Tuning a minibinder against a Bacillaceae group-specific protein

A protein surface that mixes oily side chains with charges and exposed backbone poses an awkward chemical problem. A binder has to cover the nonpolar parts while compensating any polar groups it cuts off from water. The target here, a group-specific protein from Bacillaceae, offered such a site, built mostly from helices and loops. All structures were modeled, so every effect on binding is a prediction rather than a measurement.

Target sequence: MAIPYIDINNVLQKWAANDPPIEGFTVENVLASVHLPISKYEEVVDYLMRKRGYELIPLKMLLCPKNHKGPVFELDQPIDDEEIFECFCGEDYYYEPEKVLLVFNFTEDFKKEALKKKTISQERMLTLV

Starting sequence of the 89-residue helical binder: SEEEEKRRKEILKFLEEIAEKLNKWIEEMIELGDQEVVQKLMELSNLAFQLMQKVERGTVTEEELEDFMKEYKDKAEEYKKLKAEKLAQ

Predicted starting complex, target first:
Amino acid sequence: MAIPYIDINNVLQKWAANDPPIEGFTVENVLASVHLPISKYEEVVDYLMRKRGYELIPLKMLLCPKNHKGPVFELDQPIDDEEIFECFCGEDYYYEPEKVLLVFNFTEDFKKEALKKKTISQERMLTLV
Amino acid sequence: SEEEEKRRKEILKFLEEIAEKLNKWIEEMIELGDQEVVQKLMELSNLAFQLMQKVERGTVTEEELEDFMKEYKDKAEEYKKLKAEKLAQ
Repeated sequence: MAIPYIDINNVLQKWAANDPPIEGFTVENVLASVHLPISKYEEVVDYLMRKRGYELIPLKMLLCPKNHKGPVFELDQPIDDEEIFECFCGEDYYYEPEKVLLVFNFTEDFKKEALKKKTISQERMLTLV
Repeated sequence: SEEEEKRRKEILKFLEEIAEKLNKWIEEMIELGDQEVVQKLMELSNLAFQLMQKVERGTVTEEELEDFMKEYKDKAEEYKKLKAEKLAQ
């Protein structure tokens, strides 16, 4: 099964142009959005990481013991292993290296470009009638 | 064993079906503009994929599946209520 790179790019553009932008997403979220199985995880990770500094900002996110979304850090940011983190579900937890997830935000430039494309497409649709 | 492989495939198929439903709900909530619900659904979709990986590896626990199903059912009810409210407006 081939990686639908065009579909991935379209999803990223749609998410970046949303109000507010859809950020903090995972590789798994991208897989789901383009109907790829988990077996394509590594190939999609490689593709998304190539966008670092252009379209995407890779980050790391803590997961609570019940796998709920926790705080987000820069990839090279040290995480305080003595801090107690709190989840809305009532779990208090410490940082654990194995409970960290790769997530992505968009660069400011990419959000601006995606919004411009959305606006132009909407104006063009209104004029084609 | 053959029974273990069969059960693993059944669980994977079930999780894939849920992930597809979640994807459809995410797309609908993006169009309706409810960012908070979108983020919650994406969190649950991510968990479904992580559980699929654990099922493939044979490391998933029954508690993890039960916890996921509880979260899924809760979000399904929340999604139904919100969609009905948006359509009534």

Each round made one replacement in the parent sequence, meaning the best design up to that point.

Round 1 tried N23L in the binder's first helix, and it was expected to hurt badly. Asn23 had only grazed the target's Ala32, Ser33 and His35, yet with leucine the binder could not be placed reliably. The spot may favor a polar side chain, although such light contacts do not explain so large an effect.

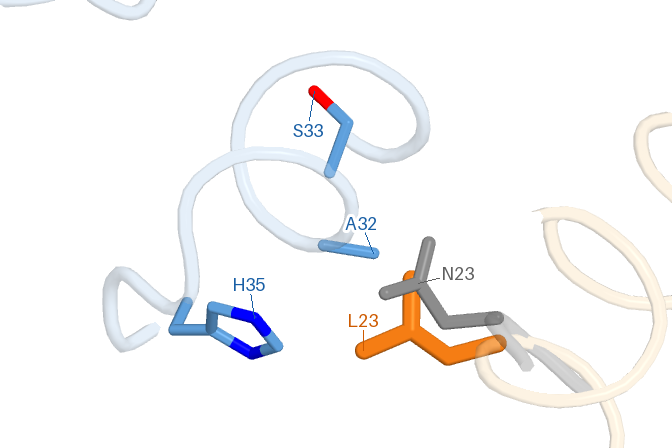
N23L near target Ala32, Ser33 and His35, with the old side chain in gray, the new one in orange and target residues in blue. In every panel, a dashed line is a polar contact in that particular model; only those that persist from model to model count as bonds in the text.

In round 2, N46K in the second helix was expected to hurt severely. Asn46 had hydrogen-bonded to the target's Thr26 and rested against Thr26 and Glu28. Lysine gave no trustworthy bound arrangement, suggesting that a long, charged side chain fitted poorly even with an acid nearby.

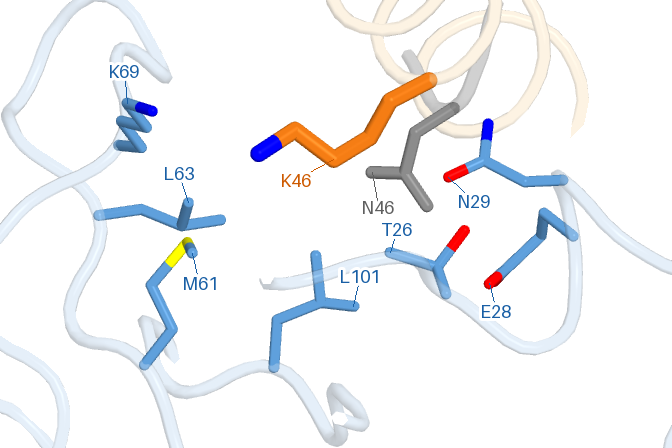
N46K with surrounding target residues, including Thr26, Glu28 and Asn29.

Round 3 brought Q35S, also in the second helix, a replacement expected to hurt. Gln35 had lain against target Pro20 and hydrogen-bonded to the backbone of Pro21. Serine bonded to target Asn18 instead, and among other shifts, binder Glu20 lost its hydrogen bond to target His35. Serine was probably too short to hold the loop in the same way.

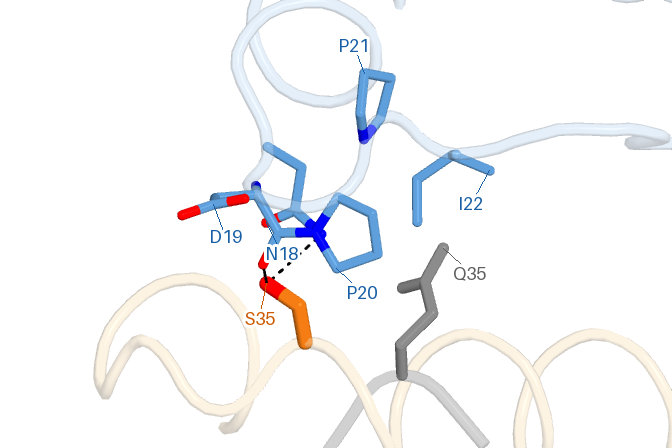
Q35S beside the target stretch from Asn18 to Ile22.

M42W, in round 4, was expected to hurt a great deal. From the second helix, Met42 had nestled against the target's Trp15, Ile22 and Asn29, with a backbone hydrogen bond to Asn29. Tryptophan kept those neighbors and added target Phe25, but lost that bond. Its rigid ring may have kept the helix from seating as it did with flexible methionine.

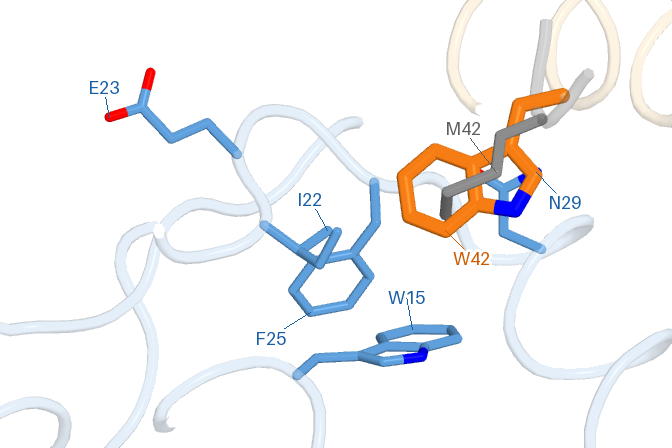
M42W among target Trp15, Ile22, Phe25 and Asn29.

Round 5 tested Q53G, farther along the second helix. It was expected to help, and it entered the parent sequence. Glutamine and glycine both made only glancing contact with target Ile38, so the contacts leave the gain unexplained.

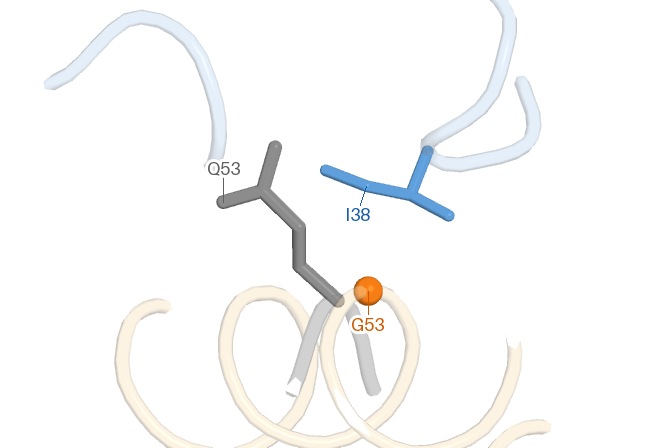
Q53G next to target Ile38.

The round 6 replacement, E43V in the second helix, was expected to help and was carried forward too. Glu43 had formed a salt bridge with target Lys69. Valine gave up the charge pairing but still leaned on that lysine, while binder Leu47 regained a contact with target Asn67 seen in the starting design. Exposed salt bridges often contribute little, and a compact nonpolar group may have suited the lysine's hydrocarbon stem better.

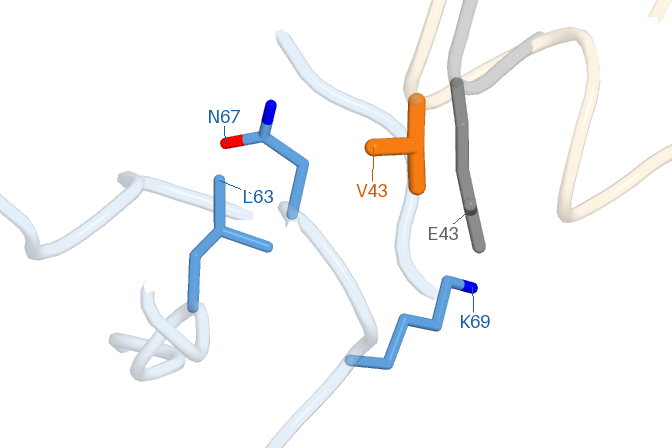
E43V with target Leu63, Asn67 and Lys69.

Round 7 introduced N46E, which was expected to hurt sharply. Glutamate preserved the hydrogen bond to target Thr26 and reached Leu101, but it put a negative charge close to the target's Glu28. Binder contacts with target His35 and Lys69 also disappeared. Repulsion probably contributed, though the lysine result suggests a broader preference for a small, neutral side chain here.

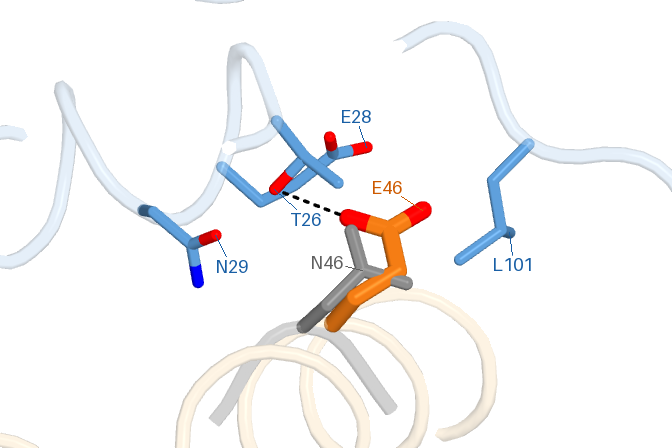
N46E with target Thr26, Glu28, Asn29 and Leu101.

For Q39N in round 8, the expected effect was negligible, and the parent sequence stood. Gln39, in the second helix, had hydrogen-bonded to target Lys69 and the backbone of Glu23. The shorter amide kept only the Lys69 bond, while binder Val43 picked up contacts with target Leu63 and Asn67. Either the backbone bond mattered little or the new packing offset its loss.

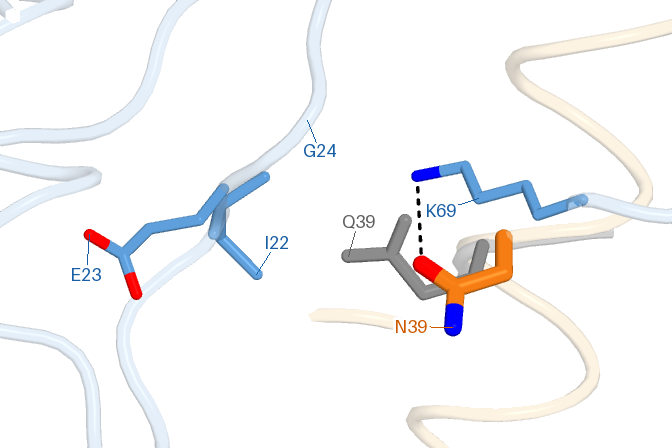
Q39N near target Ile22, Glu23, Gly24 and Lys69.

Round 9 moved to the third helix with A88K, which was expected neither to help nor to hurt and was not kept. Neither alanine nor lysine made lasting contact with the target, so the added charge presumably had no partner there.

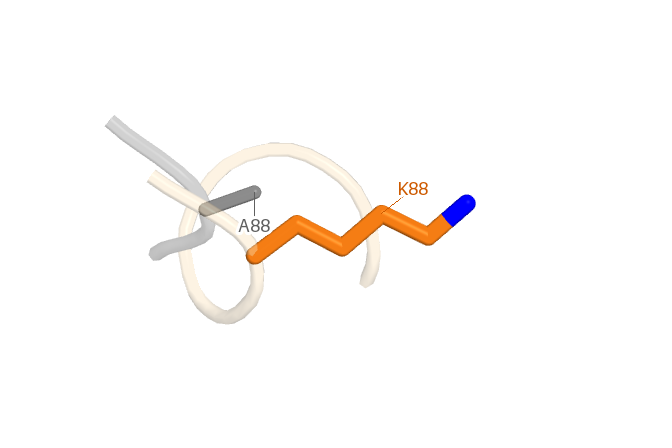
A88K, with no target residue close enough to draw.

E71Q followed in round 10, with essentially no change expected. This third-helix position only brushed the target's Lys66 and Asn67, whether it held the acid or the amide. Its charge seemed to matter little, and Glu71 stayed.

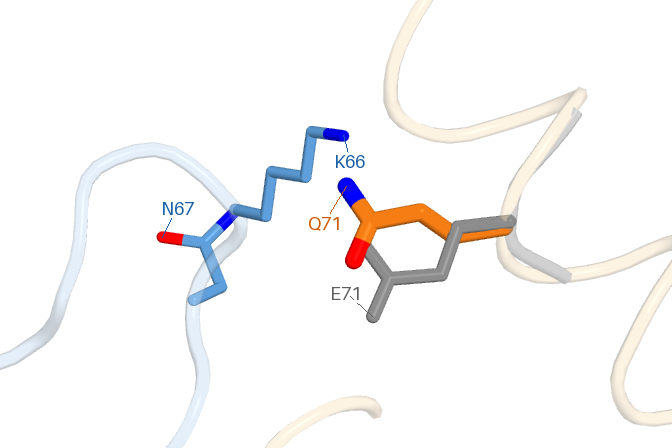
E71Q beside target Lys66 and Asn67.

In round 11, L47V in the second helix was expected to hurt. Valine touched target Asn67 just as leucine had, but the bond between binder Glu20 and target His35 was lost. A shorter side chain that branches near the backbone may have altered how the binder sat.

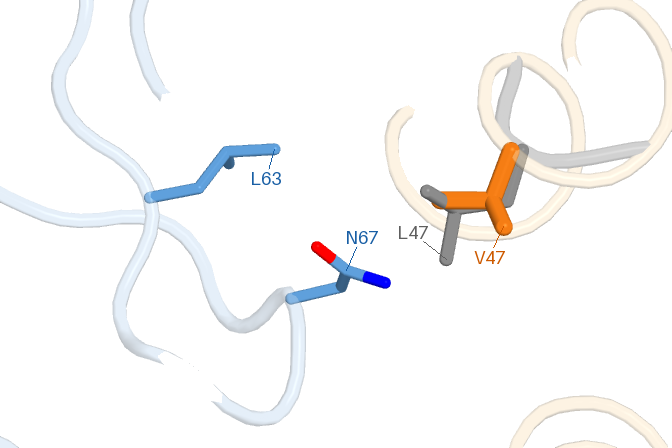
L47V with target Leu63 and Asn67.

Round 12 reversed a third-helix charge with K70E, which was expected to make no real difference. Neither side chain engaged the target consistently, and the parent sequence kept its lysine.

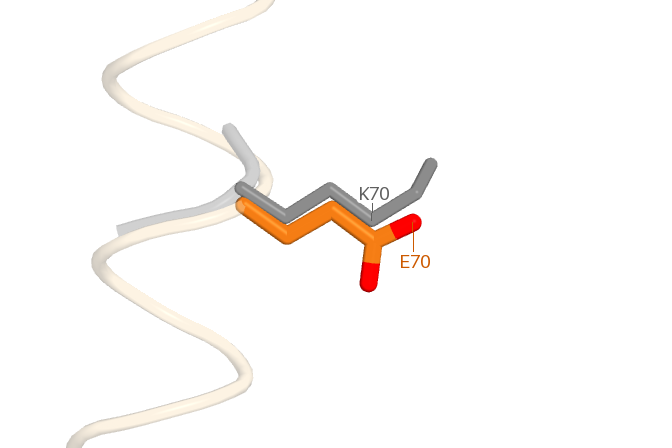
K70E, with no target residue within drawing distance.

Q50Y, in round 13, was expected to hurt greatly. Gln50, on the second helix, had skimmed the target's Glu28 and Leu101, whereas tyrosine found no stable partner. Binder Asn46 and Glu20 lost their hydrogen bonds to target Thr26 and His35, respectively, and binder Phe49 came away from target Leu31. The bulky ring apparently disturbed the interface around it.

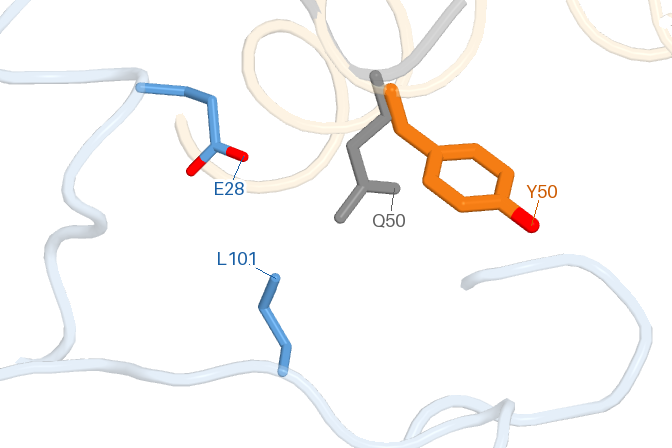
Q50Y near target Glu28 and Leu101.

Round 14 made L82A in the third helix. This was expected to help, and it joined the parent sequence. Neither leucine nor alanine had any sustained contact with the target, so the interface offers no direct explanation.

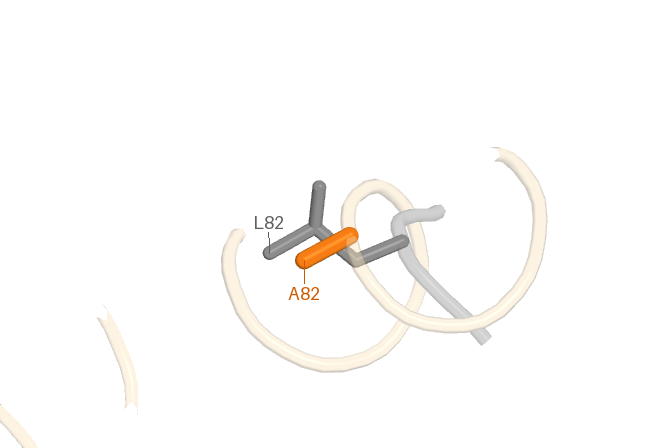
L82A, with no target residue near enough to show.

Round 15 applied M42W to the updated parent sequence, and again it was expected to hurt badly. Met42 by then touched target Phe25 as well as Trp15, Ile22 and Asn29. With tryptophan, no dependable complex emerged, which supported the idea that this patch had little room for a large ring.

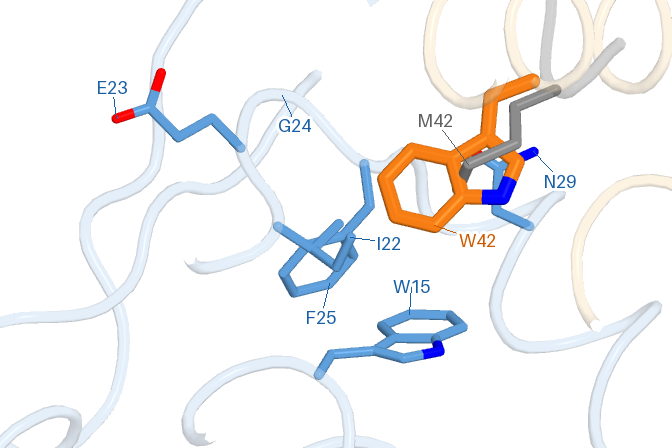
M42W with target residues including Trp15, Ile22, Phe25 and Asn29.

In round 16, Q39L was expected to hurt. Leucine could not reproduce glutamine's hydrogen bonds to target Lys69 and the Glu23 backbone, and it scarcely reached Glu23. Binder Glu20, Gln35 and Val43 also lost interactions with the target. Since asparagine had been tolerated, an amide able to bond with Lys69 seemed more important than side-chain length.

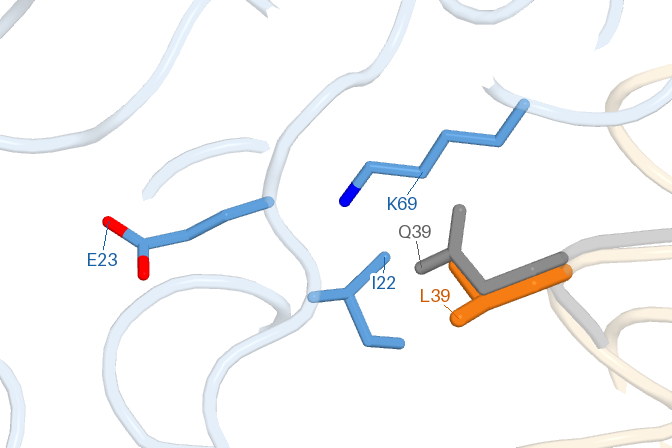
Q39L near target Ile22, Glu23 and Lys69.

The best design overall carried Q53G+E43V+L82A. It was predicted to be a far better binder than the starting design, and its interface was modeled with confidence.

Final sequence: SEEEEKRRKEILKFLEEIAEKLNKWIEEMIELGDQEVVQKLMVLSNLAFQLMGKVERGTVTEEELEDFMKEYKDKAEEYKKAKAEKLAQ

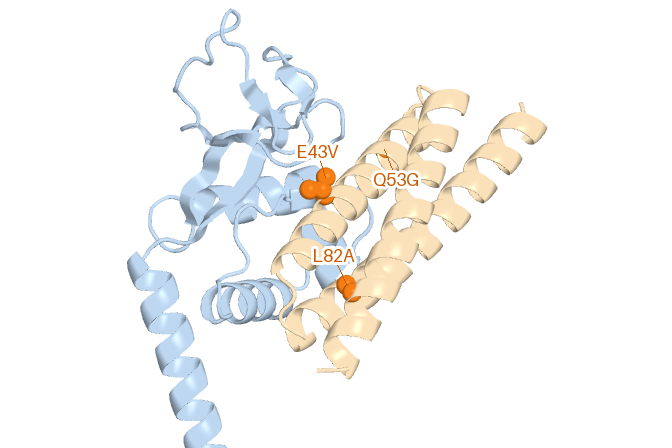
The whole final complex, with the target in pale blue, the binder in pale orange and side chains that differ from the start as orange spheres.

For this target, the predictions favored a binder whose second helix carried most of the interface. On the nonpolar side, that meant flexible Met42 against the target's Trp15, Ile22 and Phe25, compact Val43 against target Lys69, and leucine rather than valine at 47 against target Asn67. Binder Phe49 covered target Leu31, Ala32 and Ile38, and first-helix Ile30 met target Ile22, though neither was varied.

On the polar side, the predictions favored neutral amides: binder Gln35 reaching the backbone around target Pro20, glutamine or asparagine at 39 bonding to target Lys69, and binder Asn46 bonding to target Thr26. In the first helix, Asn23 was preferred to leucine, and loss of the bond from Glu20 to target His35 accompanied several setbacks, although that bond was never tested alone. Glycine at 53 and alanine at 82 were also favored, for reasons the contacts did not reveal.

The predictions argued against large aromatic rings at binder positions 42 and 50, either charge at 46, a short serine at 35, and leucine in place of the amides at 23 and 39.